Mutating a minibinder against a Sphingomonas I78 family peptidase inhibitor

The target is an I78 family peptidase inhibitor from an unclassified Sphingomonas, and the sequence used here may be one domain of it.

Target sequence: MTDDLGCGDGKVARLVGKVWAESMRDQVMKTSGARTLRVIAPDTVVTMDFRPDRLNVETDAQGRIIRFKCG

Starting binder, 89 residues: EKRVSDNGVDIIYARDRDNITVRITFEDSGETVNVLFPADLADGEPARARFTVDGRDYVARLEFEDGKYYLYFYAADDPDNYLIVAALQ

Predicted structure:
């Protein structure tokens, strides 16, 4: 929260490759400092907006985290 | 979870802290799309998601008005004829 105007996606990058579990949400949000979080799987459609403080957790079909991205 | 059905489309929706999740199923084909909307829209600030099923584009629009969310669902090429119009809980 204190260090920038974004969502802190770089602060959680080491989790790329792990399988996303909802039990991770609170710690990921705490570590990143993101205001909100959404999980985007291949069958997920998202709104056409950009929110710099929203953390996107992109996964593959098996739930493995591919990347974190602000927006 | 709540459910709305009309015009051959089933919608199941749920809300959590950050998101309103809308699952749209076409009854004839069984095709299902999951749409994530922000759960913190301001009055007069619509959110839109667009997707393609079987070569046809659709729009799901969520609006917040008078303390309620309203969902509008329609084919992009036929926007005056809503497939779903629903006030969400």
């Amino acid at each position: 929260m204190t260090d920038d105007l974004g969502c802190g996606d770089g602060k959680v990058a080491r989790l790329v490759g792990k399988v996303w579990a909802e039990s991770m949400r609170d710690q990921v949000m705490k570590t990143s400092g993101a205001r909100t979080l959404r999980v985007i799987a291949p069958d997920t459609v998202v709104t056409m907006d950009f929110r710099p403080d929203r953390l996107n957790v992109e996964t593959d079909a098996q739930g493995r985290i591919i990347r974190f991205k602000c927006g | 979870e709540k459910r709305v059905s009309d015009n051959g489309v089933d919608i199941i929706y749920a809300r959590d802290r950050d998101n309103i999740t809308v699952r749209i199923t076409f009854e004839d084909s069984g095709e299902t799309v999951n749409v994530l909307f922000p759960a913190d829209l301001a009055d007069g600030e619509p959110a839109r998601a667009r997707f393609t099923v079987d070569g046809r584009d659709y729009v799901a629009r969520l609006e917040f008005e008078d303390g309620k969310y309203y969902l509008y669902f329609y084919a992009a090429d036929d926007p005056d004829n809503y497939l779903i119009v629903a006030a969400l809980q």

The site centers on a target strand, T36 to V39, and the loop that follows, D43 to R51, with helical residues R25 and D26 nearby. The binder meets it mainly with strands 4 and 5. Binder N34 and L36 make backbone hydrogen bonds with target V45, and binder R48 does the same with target M48. All structures here are computer models, and the binding effects are predicted from them rather than measured. Each step mutates the baseline, meaning the best design so far.

Step 1. With L36E in place, the binder is predicted to fall far short of the baseline. L36, on strand 4, lies against target R38 and T44. Glutamate keeps T44 and the backbone bond to target V45 but loses R38, forming no salt bridge despite the opposite charge. This suggests that the arginine serves here as a surface for nonpolar packing. The leucine stays.

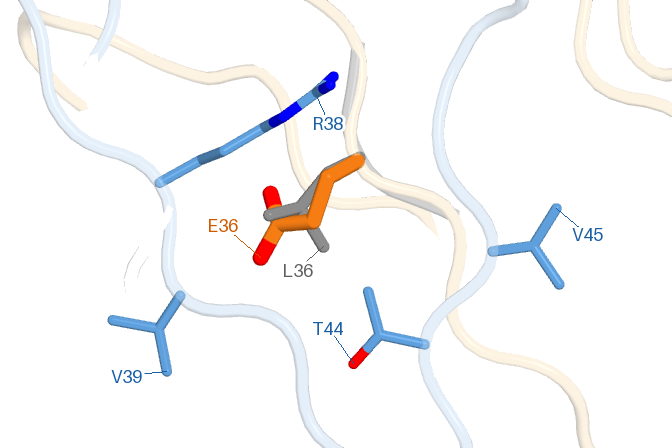
L36E beside target R38, T44 and V45, with the old side chain in gray, the new one in orange and target residues in blue. Here and below, any dashes link polar atoms that lie close in one sampled model; the discussion ignores those that don't recur across predictions.

Step 2. The A47D and R48K variant is predicted to be a weaker binder than the baseline. On strand 5, A47 rests on target T47. Aspartate adds a hydrogen bond to that threonine but brings its negative charge close to target D49, and binder P38 loses touch with T47. K48 keeps the backbone bond to target M48 and adds packing there. Charge repulsion is the likelier culprit, though the pair cannot be separated, and neither is kept.

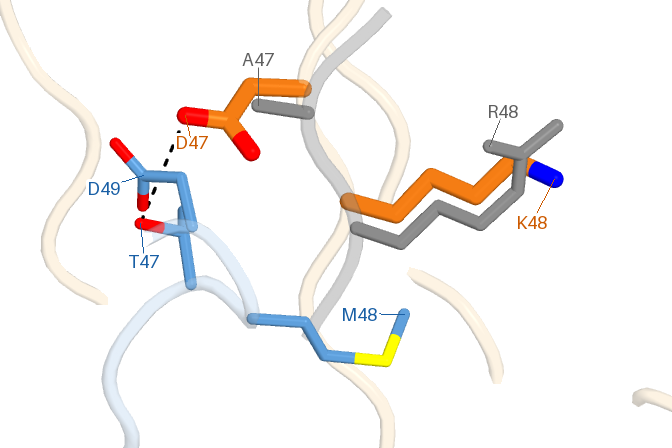
A47D and R48K with target T47, M48 and D49.

Step 3. Following L36Q and A49L, the modelled complex shows severely impaired binding. Glutamine trades the packing on target R38 and T44 for contact with V46 and a hydrogen bond to the V39 backbone. On strand 5, L49 presses into target V45, V46 and T47, which alanine only grazes. Meanwhile binder V33, F37 and A47 lose their packing, so the added bulk may be propping the surfaces apart. Both mutations are dropped.

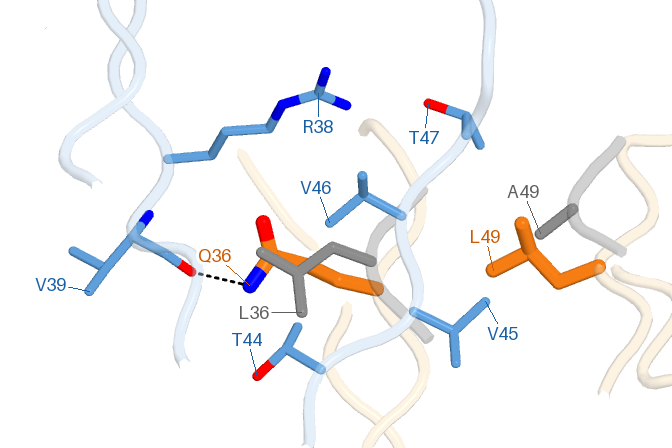
L36Q and A49L with target R38, V39 and T44 through T47.

Step 4. For D18E with A47T, predicted affinity is sharply down. D18, in a binder loop, sits against target T36 and hydrogen-bonds to the L37 backbone. The longer glutamate leaves that strand for a salt bridge with target R25 and contact with M29, while binder R17 gains a bridge to target D26. T47 of the binder touches target T47, as alanine does. The new charge pairs apparently fail to repay what is lost, but either mutation could be responsible, and the baseline stands.

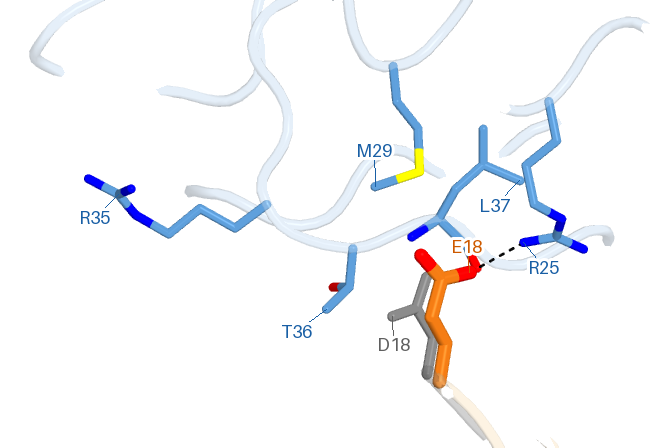
D18E among target R25, M29, T36 and L37.

Step 5. If L36T and A47Q are made together, affinity is expected to decrease. Threonine preserves the backbone bond to target V45 but reaches neither R38 nor T44. Glutamine keeps target T47 and extends to D49. The lost leucine packing is a plausible cause, in line with step 1, and the pair is set aside.

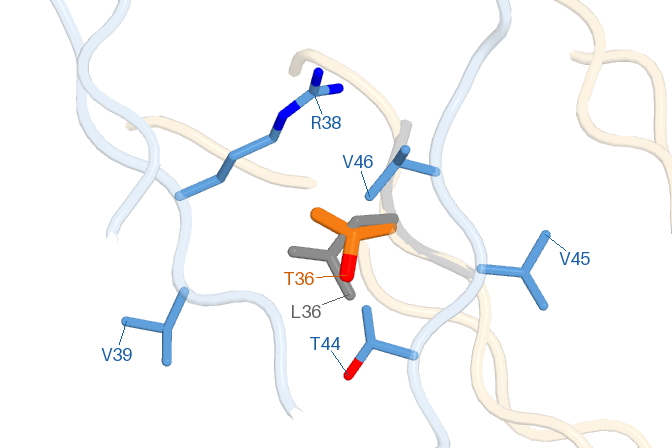
L36T with target R38, T44 and V45.

Step 6. The thing to know about R17K is that it leaves the predicted interaction about where it was. This loop arginine only brushes target M29 and R35, and lysine makes no consistent contact, so there seems to be little to lose. The baseline keeps R17.

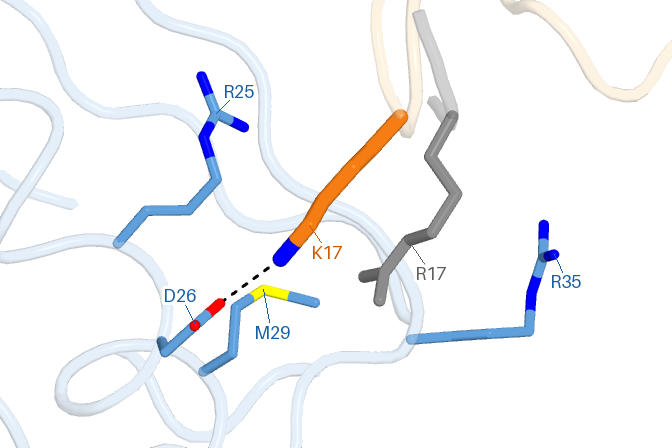
R17K near target R25, D26, M29 and R35.

Step 7. With R50I and F51E in place, the binder is computed to underperform the baseline by a wide margin. On strand 5, R50 normally lies against target M48, and F51 against V45. The variant cannot be placed reliably on the target, so its contacts are unknown. Putting a carboxylate beside a valine in place of an aromatic ring could well be costly, but that is an inference from chemistry. Neither mutation goes forward.

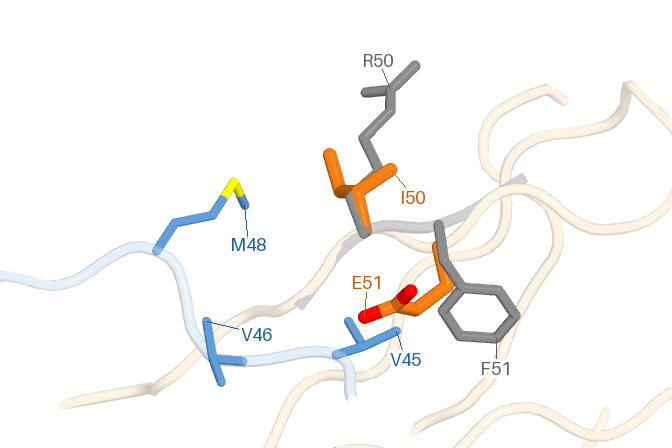
R50I and F51E laid onto the earlier design's pose, with target V45, V46 and M48.

Step 8. The V35I variant is essentially no different from the baseline in predicted binding. The extra carbon on strand 4 turns a glancing touch on target V45 into proper packing. The contacts do not explain why this brings no gain, and V35 is retained.

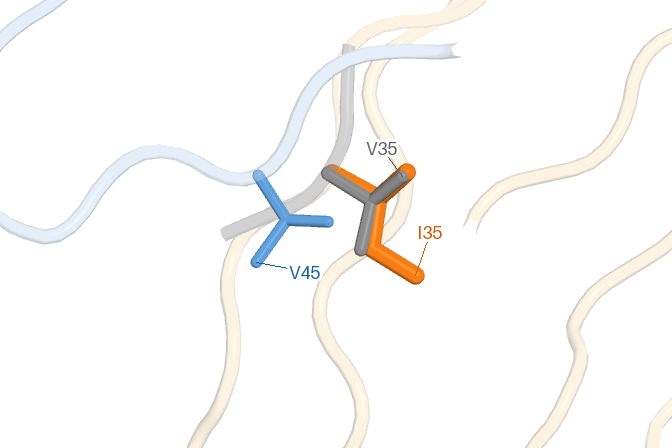
V35I next to target V45.

Step 9. Following A47V, the complex shows improved binding in the prediction. Valine keeps alanine's contact with target T47 and also reaches D49, without the negative charge that aspartate brings. Binder V35 now settles against target V45, and binder A49 against T47. A modest nonpolar addition seems to seat both strands more closely on the loop. A47V joins the baseline.

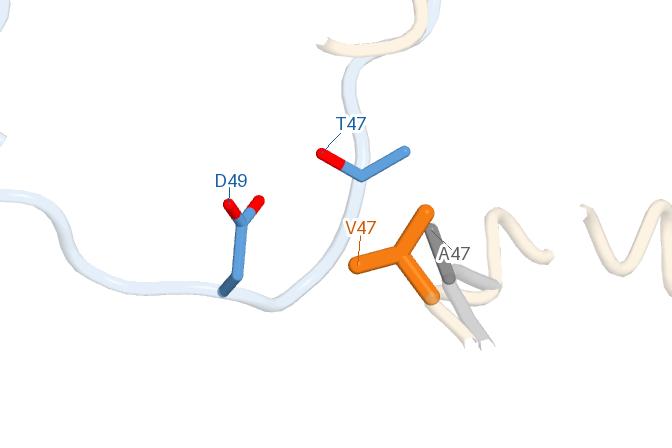
A47V with target T47 and D49.

Step 10. For F37H with F51Y, computed affinity drops steeply. The phenylalanines cover target T47 and V45, respectively, and the variant has no dependable bound arrangement to inspect. Both replacements are aromatic but more polar, which suggests that a ring alone is not enough at one or both positions. The phenylalanines remain.

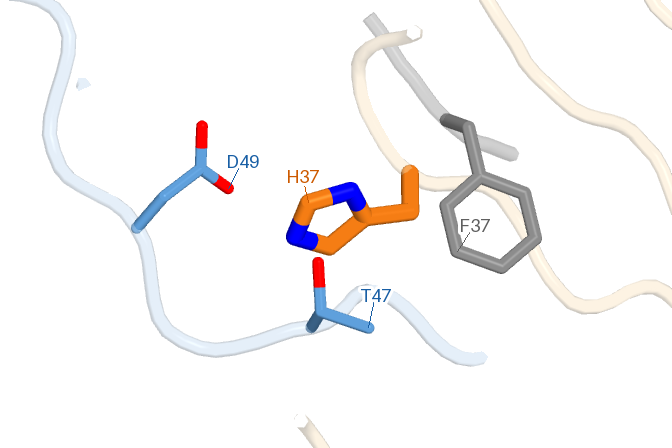
F37H with target T47 and D49.

Step 11. If L36M is introduced, affinity is expected to fall. Methionine holds on to target R38 and the V45 backbone bond but loses T44. Being hydrophobic is apparently insufficient: of the residues tried here, only leucine packs against both R38 and T44, and it stays.

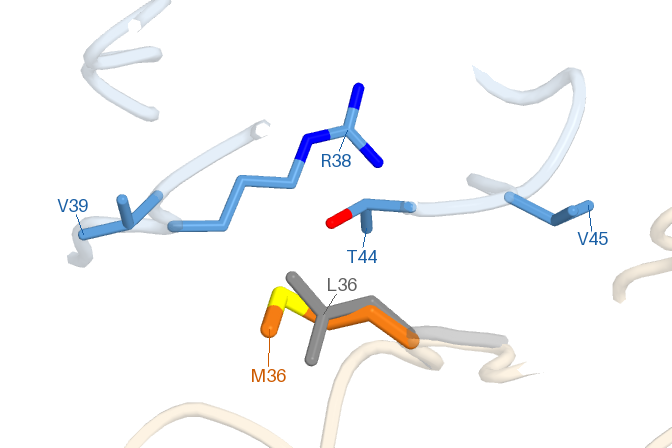
L36M with target R38, T44 and V45.

Step 12. The point about D40R with L41D is that the pair greatly weakens the modelled interaction. In the current baseline, loop residue D40 forms salt bridges with target R35 and R51. Arginine loses these and puts a positive charge near a basic patch. D41 picks up a bridge to R51, which L41 hardly contacts, but moving the acid along by one residue does not seem to compensate. Both are discarded.

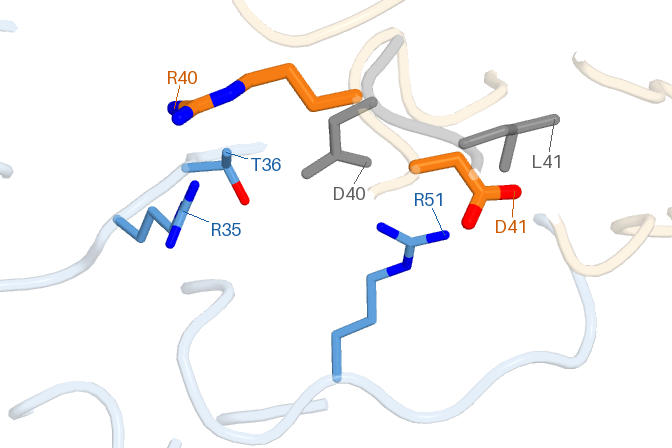
D40R and L41D with target R35, T36 and R51.

Step 13. With D18N and F51M in place, the binder is predicted to do far worse than the baseline. D18 at this stage has a salt bridge to target R25 as well as its hold on T36 and the L37 backbone, whereas neutral asparagine only skims them. M51 still contacts target V45, though a flexible chain may be a poor substitute for the ring. Either change could account for the loss, and neither is adopted.

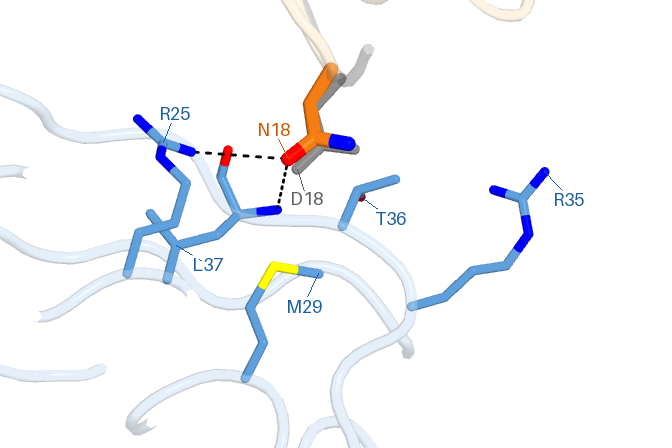
D18N among target R25, M29, T36 and L37.

Step 14. The P38K and F51R variant is predicted to be a much weaker binder than the baseline. P38, on strand 4, normally rests on target T47 and R51, and F51 on V45. No trustworthy pose emerges for the variant. Lysine near the target's arginines and a charged group against V45 are both plausible liabilities. The baseline is unchanged.

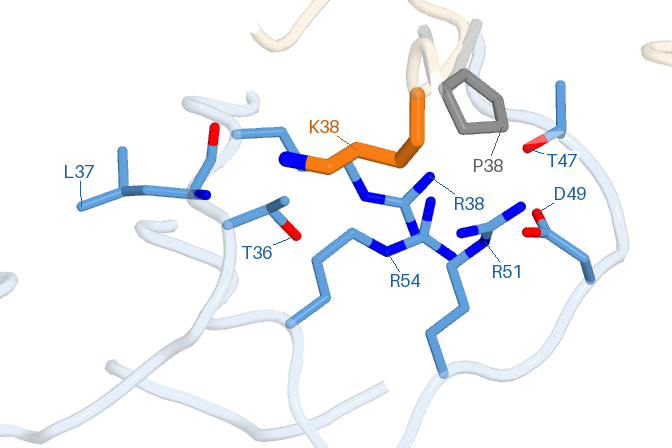
P38K laid onto the earlier design's pose, with target T36, R38, T47 and R51.

Step 15. Following P38I and R50L, the complex shows stronger predicted binding. Isoleucine exchanges proline's contacts with target T47 and R51 for packing on T36 and R38 of the target strand. L50, like the arginine in this baseline, has only marginal contact with target V45 and M48. Binder D18 loses its interactions with target R25, T36 and L37, so these are dispensable in this setting. The new packing at position 38 is the more visible change, but the gain belongs to the pair, and both enter the baseline.

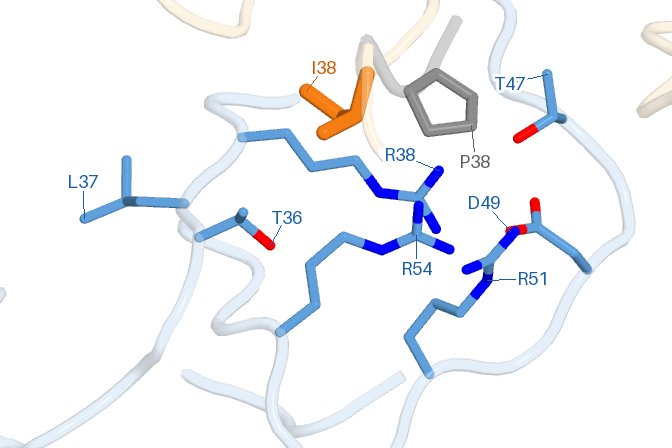
P38I with target T36, R38, T47 and R51.

Step 16. What to note about E27R is that it has no appreciable effect on the predicted interaction. Neither side chain at this loop position makes lasting contact with the target, which probably explains why a charge reversal is tolerated. Binder L50 gains contact with target M48 without evident benefit, and the mutation is not kept.

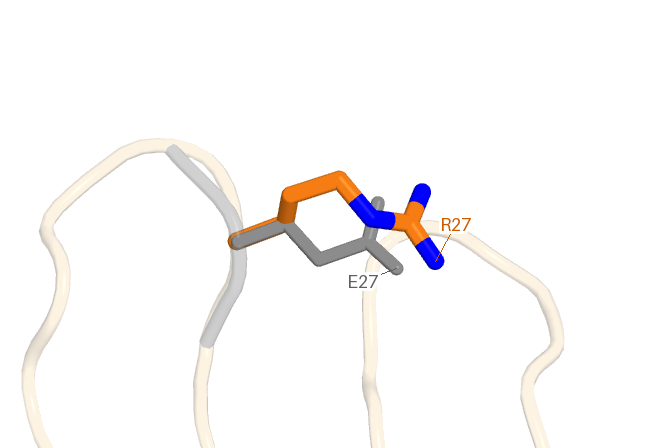
E27R, with no target residue close enough to be drawn.

The best design is the one from step 15, carrying P38I, A47V and R50L. It is predicted to bind far better than the starting design, and its interface is modelled with confidence.

Final sequence: EKRVSDNGVDIIYARDRDNITVRITFEDSGETVNVLFIADLADGEPVRALFTVDGRDYVARLEFEDGKYYLYFYAADDPDNYLIVAALQ

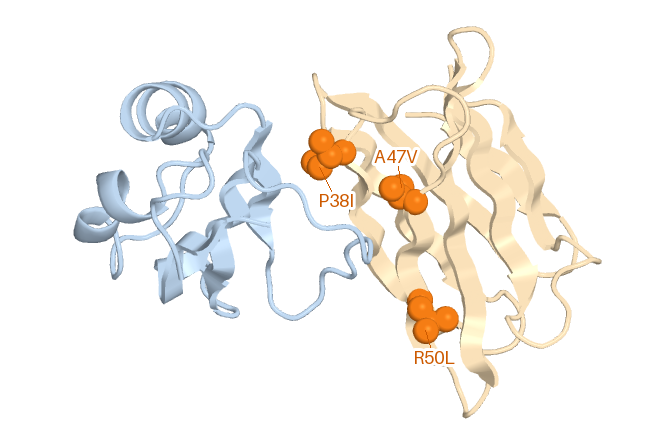
The whole final complex, with the target in pale blue, the binder in pale orange and the side chains that differ from the start as orange spheres.

The predictions favor a binder that pairs its backbone with the target loop, through N34 and L36 to target V45 and through R48 to target M48, and surrounds those bonds with well-fitted nonpolar side chains. Binder V33, V35 and F51 gather around target V45, while F37, V47 and A49 cover target T47. The clearest single-position preferences are leucine at 36, spanning target R38 and T44, and valine over alanine at 47. Isoleucine at 38, lying on the target strand, is favored together with leucine at 50. An acid at 40 appears worth keeping, since in the final model it bridges to target R51 and R54 despite the nearness of D49.

The predictions argue against polar replacements at binder position 36, and even against methionine. On the less direct evidence of paired mutations, they also disfavor an acid at 47, extra bulk at 49, positive charge at 38 or 40, and replacing F37 or F51. Substituting D18 deserves similar caution, although the final design does without its contacts. The peripheral swaps at 17 and 27 make little difference, and an added contact or salt bridge does not by itself mean better predicted binding.